Student: At the edge of this site, a lysine on a target loop meets both the first and last helices of a 64-residue minibinder. The target is dihydrofolate reductase from Spiroplasma.

Target sequence: MISLIWAQTKNNVIGKNNSLPWNIKKEMQHFVDYTRGKDVLMGRNTFDSLKKKPLPNRKNIVITSRPLELEYNEIVIYNNLNNVLNEYKKIDKELVVIGGAQIFNEAMKYADKLVVSIINNNYDGNVFFPDWNKEDFNLIKKNECEEFTIYVYERK

Starting binder: QELTPEQLIAVQDELLVAFMKGADTDEEKEEAIEEAAELIKEFGVFDDEDEIYELAKKLYEEEN

Folding the sequences together gives this model.
Amino acid sequence: MISLIWAQTKNNVIGKNNSLPWNIKKEMQHFVDYTRGKDVLMGRNTFDSLKKKPLPNRKNIVITSRPLELEYNEIVIYNNLNNVLNEYKKIDKELVVIGGAQIFNEAMKYADKLVVSIINNNYDGNVFFPDWNKEDFNLIKKNECEEFTIYVYERK
Amino acid sequence: QELTPEQLIAVQDELLVAFMKGADTDEEKEEAIEEAAELIKEFGVFDDEDEIYELAKKLYEEEN
Repeated sequence: MISLIWAQTKNNVIGKNNSLPWNIKKEMQHFVDYTRGKDVLMGRNTFDSLKKKPLPNRKNIVITSRPLELEYNEIVIYNNLNNVLNEYKKIDKELVVIGGAQIFNEAMKYADKLVVSIINNNYDGNVFFPDWNKEDFNLIKKNECEEFTIYVYERK
Repeated sequence: QELTPEQLIAVQDELLVAFMKGADTDEEKEEAIEEAAELIKEFGVFDDEDEIYELAKKLYEEEN
């Protein structure tokens, strides 16, 4: 099973210059809680941007053709995104895709579940979530928080 | 008197939130340690607040 988790502004901003333009503790807590104990998939730029890496208590899967400078426990490297996505479509284990924009764009075709945080305030940025067809998904849960709202979608 | 594996993971994830947000000042580091200590206290495994704090500090230093 494949899920995507991300946070964005109402105008689809997900990043600015390799970082988040916001700093919202409860939204980071949501990310940490959702990903706890799961396999997580990311591109190299997202991995390099993590302030704590690898994410502990999680299997970190990094898509890159460049070797990592340091060996890390709990990291697996692949150079072909589609091979990983096809593997997890066949098994009863959740793969959580955590970014970046290019990885989200390719993984959206495979996604069974979307976990989306919409940030209440406007923030400027230069990285945007790719277009996706909301008609392919059912909204199954909405959780309003003070600074953001979580929407959970499942593929029809 | 030890945390279970599940309790340890919960404390590590509480600390992860602080690390991912960036705890750069001494005040922010102390706040992260105090939040971890409060979570440990809620488990009810330890009664001594100084022991709880020192465990939270140790875990902070091991993860940072």

Tutor: That is the target's Lys52. The binder's first helix also lies across the target's hydrophobic Met28, Val32 and Leu55, with Arg36 and Arg58 nearby. Every structure and binding change here is a computational prediction, not an observation. Each candidate is compared with the reference, the best design so far.

Student: The binder's Gln12 hydrogen-bonds to the target's Asn57. Does Q12N make it a weaker binder?

Tutor: Yes, it is predicted to be weaker, with no reliable pose. Asparagine keeps the amide but is a carbon shorter, so it may not reach Asn57.

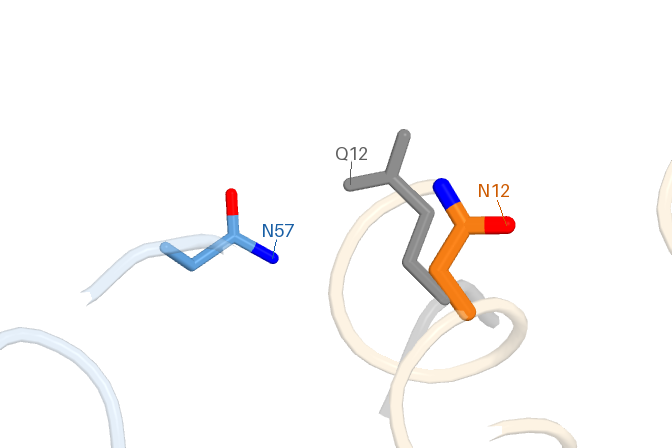
Q12N beside Asn57, with the old side chain gray, the new one orange and target residues blue. Dashes in these pictures mark polar contacts in a single prediction; the discussion ignores those that don't recur across predictions.

Student: The binder's Leu16 rests against the target's Val32, Lys52 and Pro56. Does L16M cost us anything?

Tutor: Yes, predicted binding drops, and the placement becomes uncertain. Flexible, unbranched methionine may fill this space less snugly.

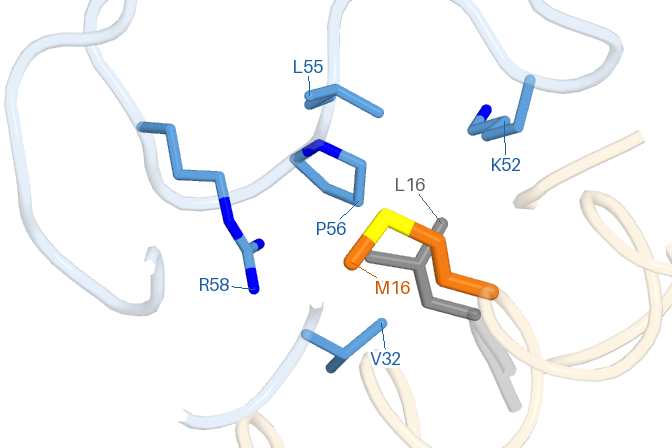
L16M with the target's Val32, Lys52, Leu55, Pro56 and Arg58.

Student: Glu35, on the binder's second helix, forms a salt bridge with the target's Lys25. Does the binder attach better after E35Q?

Tutor: No, about as before in the model, so the reference stays. Glutamine hydrogen-bonds to Lys25, and the binder's Leu16 picks up the target's Leu55. The charge seems dispensable.

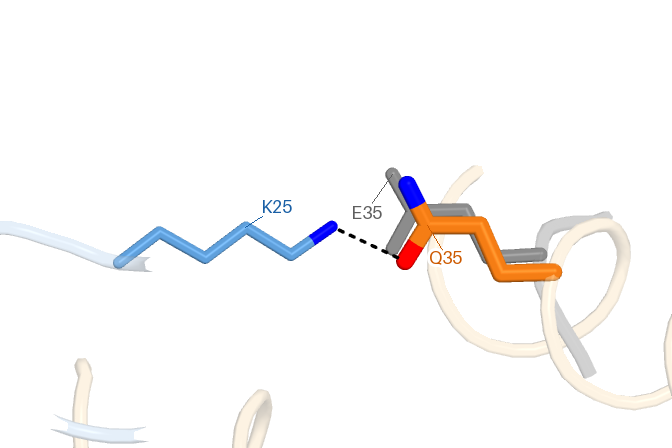
E35Q beside the target's Lys25.

Student: The binder's Glu14 only grazes the target's Lys25 and Gln29. Is E14D an upgrade or a downgrade?

Tutor: A predicted downgrade, without a dependable pose. Such faint contacts hardly explain it, though aspartate suits helices less well than glutamate.

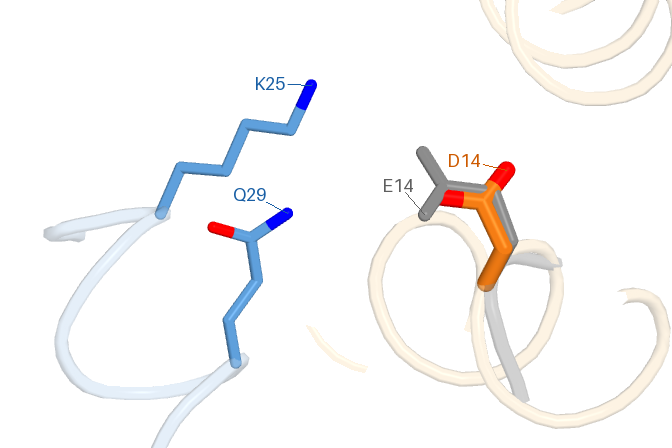
E14D near the target's Lys25 and Gln29.

Student: The binder's Asp13 touches the target's Val32 and forms salt bridges with Arg36 and Arg58; Leu16 sits one turn along. Describe the change in predicted affinity from D13A/L16I.

Tutor: It falls sharply, and no trustworthy pose emerges. Alanine cannot form salt bridges, and isoleucine branches closer to the backbone than leucine. Either could be responsible.

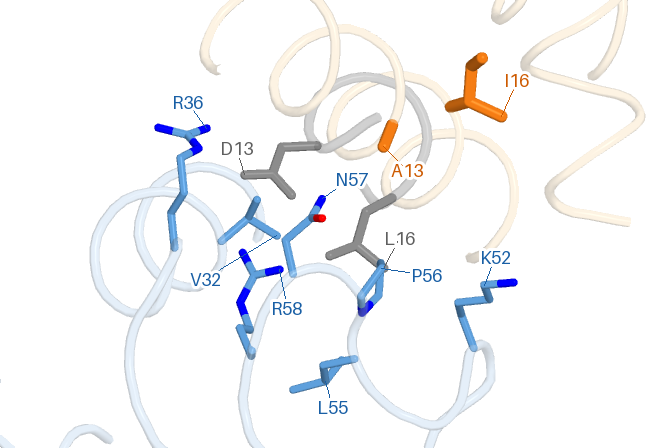
D13A/L16I laid onto the earlier design's pose, with target residues including Val32, Arg36, Pro56 and Arg58.

Student: The binder's Met20 touches the target's Met28, Leu50, Lys52 and Leu55, while Glu63 makes a backbone hydrogen bond with Lys52. Does M20G/E63G hurt binding?

Tutor: Yes, it hurts predicted binding and leaves the pose unsettled. Glycine removes hydrophobic bulk at 20 and could loosen both helices, but the swaps cannot be judged separately.

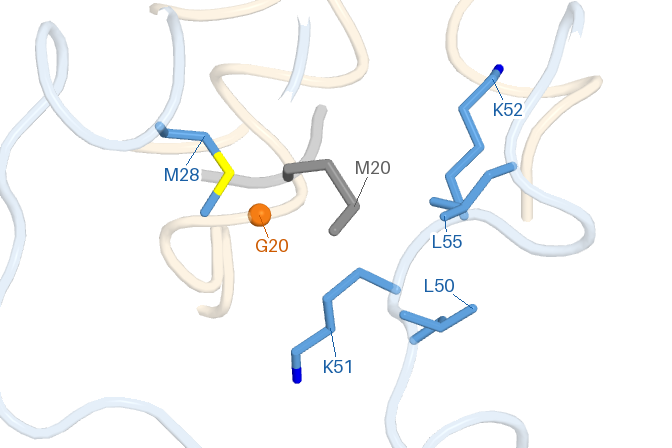
M20G with the target's Met28, Leu50, Lys51, Lys52 and Leu55.

Student: The binder's Ile9 leans on the target's Arg36 and Asn57, and Leu16 on Val32, Lys52 and Pro56. Does I9L/L16Y weaken binding?

Tutor: Yes, the prediction is far weaker, with no convincing placement. Tyrosine may be too bulky at 16, although the reshaped side chain at 9 could contribute.

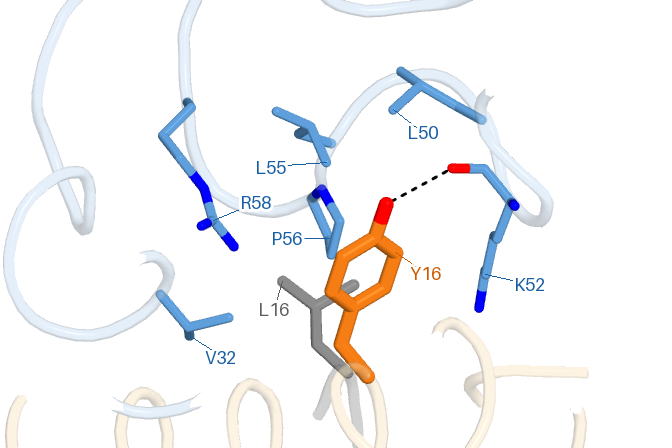
L16Y among target residues including Val32, Lys52, Leu55 and Pro56.

Student: Asp24, in a binder loop, has no lasting contact with the target. Does D24R cost us anything?

Tutor: No, it gains predicted binding and becomes the reference. Arg24 has no lasting contact either, and the binder's Val17 loses touch with the target's Lys25, so the contacts don't explain the gain.

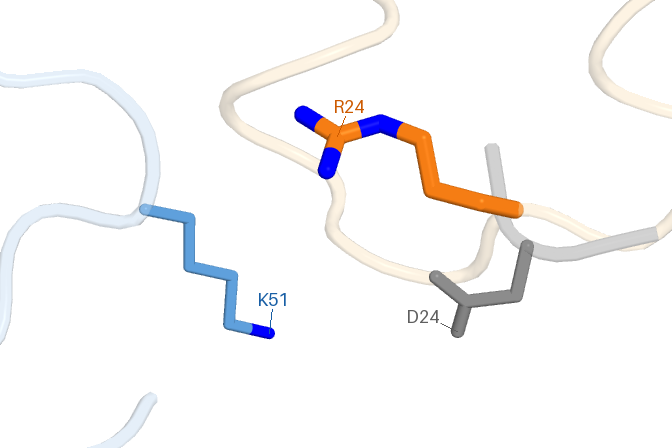
D24R near the target's Lys51.

Student: In this reference, the binder's Leu16 touches the target's Leu55 as well as Val32, Lys52 and Pro56. Does L16M improve attachment here?

Tutor: No, it is modelled to attach less well. Methionine keeps the other contacts but loses Lys52, and the binder's Lys21 loses the target's Lys25. Again, leucine's shape seems the better fit.

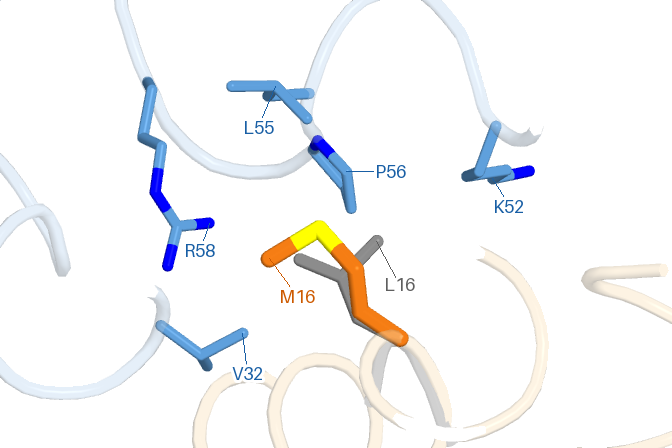
L16M in the D24R background, with the target's Val32, Lys52, Leu55, Pro56 and Arg58.

Student: Back to the binder's Glu35 and its salt bridge with the target's Lys25. Is E35T an upgrade or a downgrade?

Tutor: Neither; it is a predicted sideways move and is not kept. Threonine only brushes Lys25, which the binder's Val17 touches again. As with glutamine, the salt bridge appears to matter little.

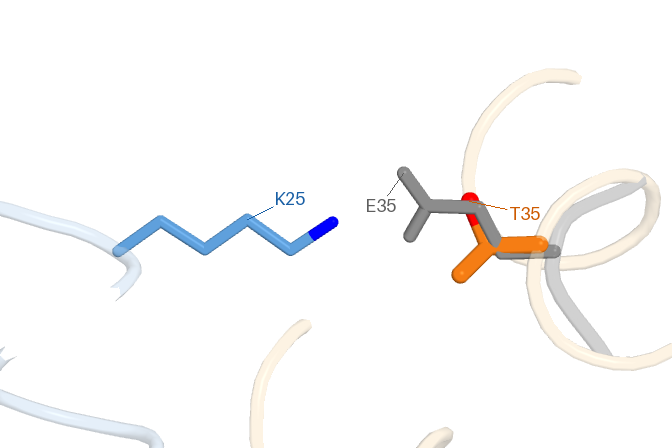
E35T beside the target's Lys25.

Student: The binder's Leu16 still lies among the target's Val32, Lys52, Leu55 and Pro56. How does predicted affinity change with L16W?

Tutor: It falls steeply, with no credible pose. Tryptophan's double ring probably overcrowds a space that fits leucine.

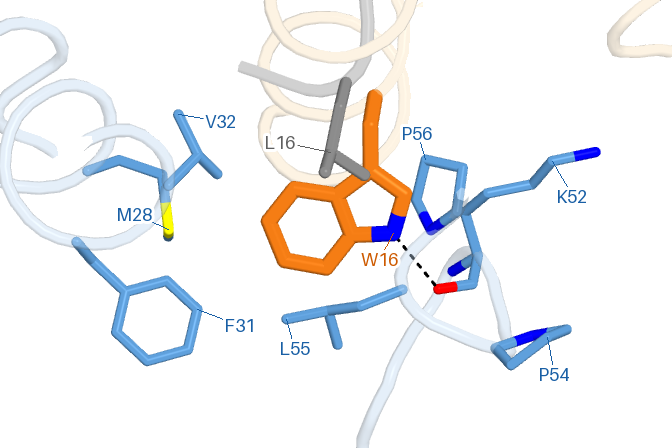
L16W among target residues including Phe31, Val32, Lys52, Leu55 and Pro56.

Student: Pro5, early in the binder's first helix, makes no consistent target contact. Does P5E hurt binding?

Tutor: No, it helps in the prediction, and the reference now carries P5E/D24R. Glu5 makes no consistent contact either, and the binder's Lys21 loses the target's Lys25. The contacts offer no explanation; perhaps the added negative charge suits the helix's start or this positively charged site.

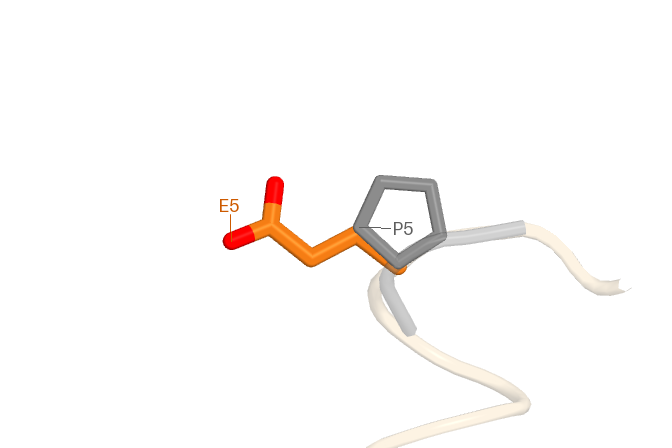
P5E, with no target residue close enough to be drawn.

Student: The binder's Asp13 still touches the target's Val32 and pairs with Arg36 and Arg58. Does D13T make a weaker binder?

Tutor: Yes, much weaker by prediction, and its position on the target is uncertain. This swap stands alone, so it points to Asp13 itself. Threonine, like alanine earlier, lacks the charge that probably anchors the helix to those arginines.

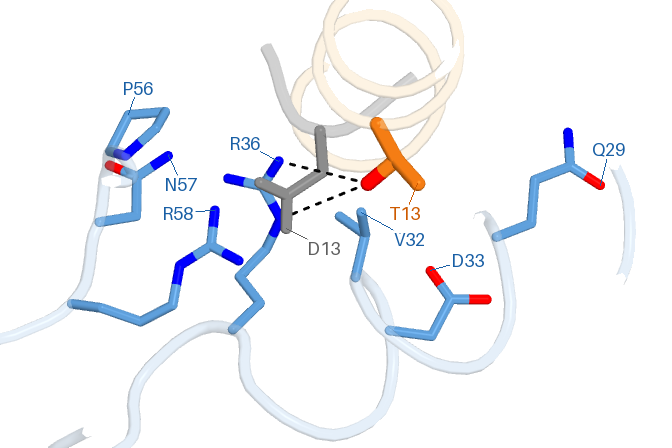
D13T with target residues including Val32, Arg36, Asn57 and Arg58.

Student: The binder's Leu16 meets the target's Val32, Lys52 and Pro56, and Glu63 has its backbone hydrogen bond with Lys52. Is there a cost to L16D/E63Y?

Tutor: Yes, much of the predicted binding is lost, along with any reliable pose. Burying aspartate against hydrophobic side chains is probably costly, though Tyr63 may share the blame.

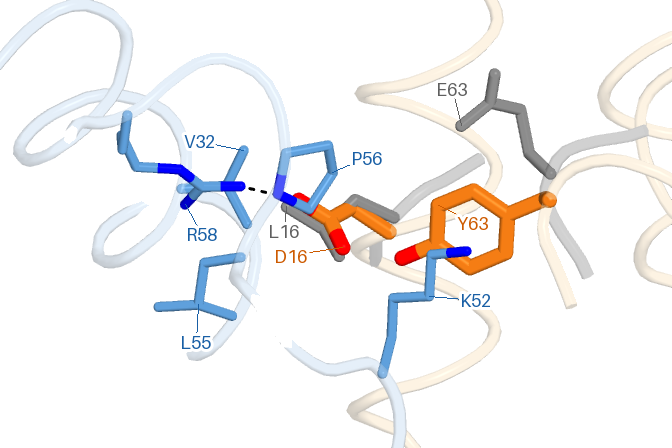
L16D/E63Y with the target's Val32, Lys52, Leu55, Pro56 and Arg58.

Student: The binder's Val17 sits against the target's Lys25, Met28, Gln29 and Val32, and Phe19 against Lys52. Does it attach better after V17I/F19G?

Tutor: No, far less well in the model, which cannot place it confidently. Isoleucine might crowd its neighbours, while glycine removes the ring and may destabilize the helix. Neither swap is isolated.

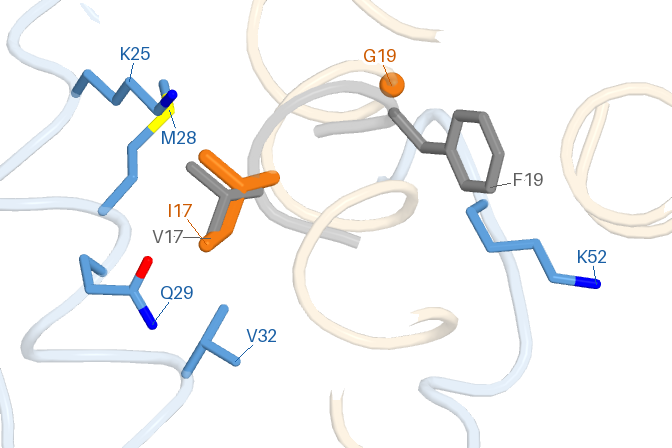
V17I/F19G with the target's Lys25, Met28, Gln29, Val32 and Lys52.

Student: The binder's Phe19 lies along the target's Lys52, and Glu35 pairs with Lys25. Is F19Q/E35T an upgrade or a downgrade?

Tutor: A large predicted downgrade. Gln19 still touches Lys52, while Thr35 holds no steady contact. The binder's Met20 gains the target's Leu50, and Lys21 trades Asn23 for Lys25 and Met28. Since E35T alone changes little on the previous reference, F19Q is the likelier cause. The ring may cover the lysine's hydrocarbon stem better, or support the binder's fold.

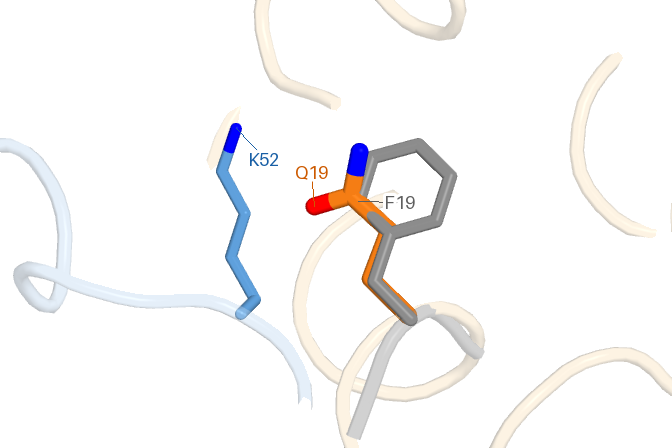
F19Q beside the target's Lys52.

Student: In the reference, the binder's Met20 touches the target's Met28 and Leu55, and Lys21 touches Asn23. What happens to predicted affinity with M20L/K21L?

Tutor: It rises greatly, and both swaps are kept. Leu20 retains Met28 and Leu55 and adds the target's Phe31. Leu21 rests on Lys25 and Met28, and the binder's Arg24 now hydrogen-bonds to the backbone of the target's Lys51. Better hydrophobic packing and one less positive charge near Lys25 are plausible reasons, but neither swap can take the credit alone.

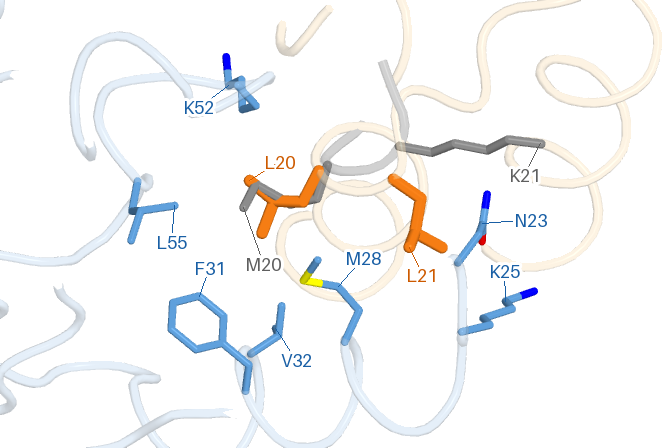
M20L/K21L with target residues including Lys25, Met28, Phe31 and Leu55.

Student: Which design comes out best overall?

Tutor: The one carrying P5E/M20L/K21L/D24R. It has a confidently modelled interface and is predicted to bind far better than the start.

Final binder: QELTEEQLIAVQDELLVAFLLGARTDEEKEEAIEEAAELIKEFGVFDDEDEIYELAKKLYEEEN

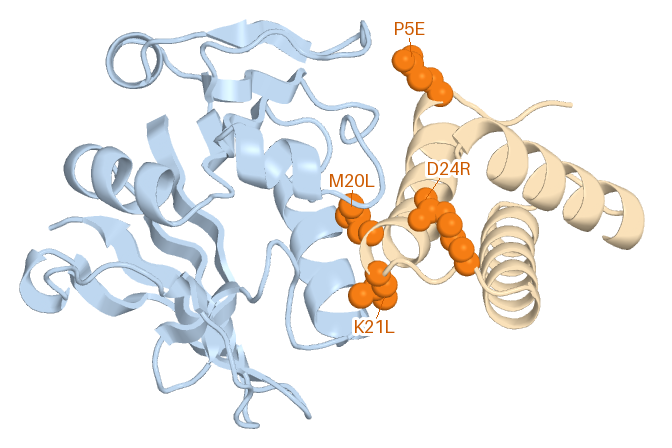
The final complex, with the target pale blue, the binder pale orange and side chains that differ from the start as orange spheres.

Student: So what does this target want from a binder?

Tutor: The predictions favor a helix with a hydrophobic face and well-placed polar partners. On the binder, that means aspartate at 13 for the target's Arg36 and Arg58, glutamine at 12 for Asn57, and leucine at 16 against Val32, Lys52 and Pro56. They favor leucines together at 20 and 21, covering the target's Met28, Phe31 and Leu55, and probably an aromatic ring at 19 beside Lys52.

Glu5 and Arg24 help in the model for less clear reasons, and position 35 tolerates losing its charge. Ile9, Val17 and Glu63 stay at the interface, but their individual worth is untested. The predictions argue against shortening 12 or 14, removing the charge at 13, putting methionine or a bulky ring at 16, and, less certainly, placing aspartate there or glycine along the contact face.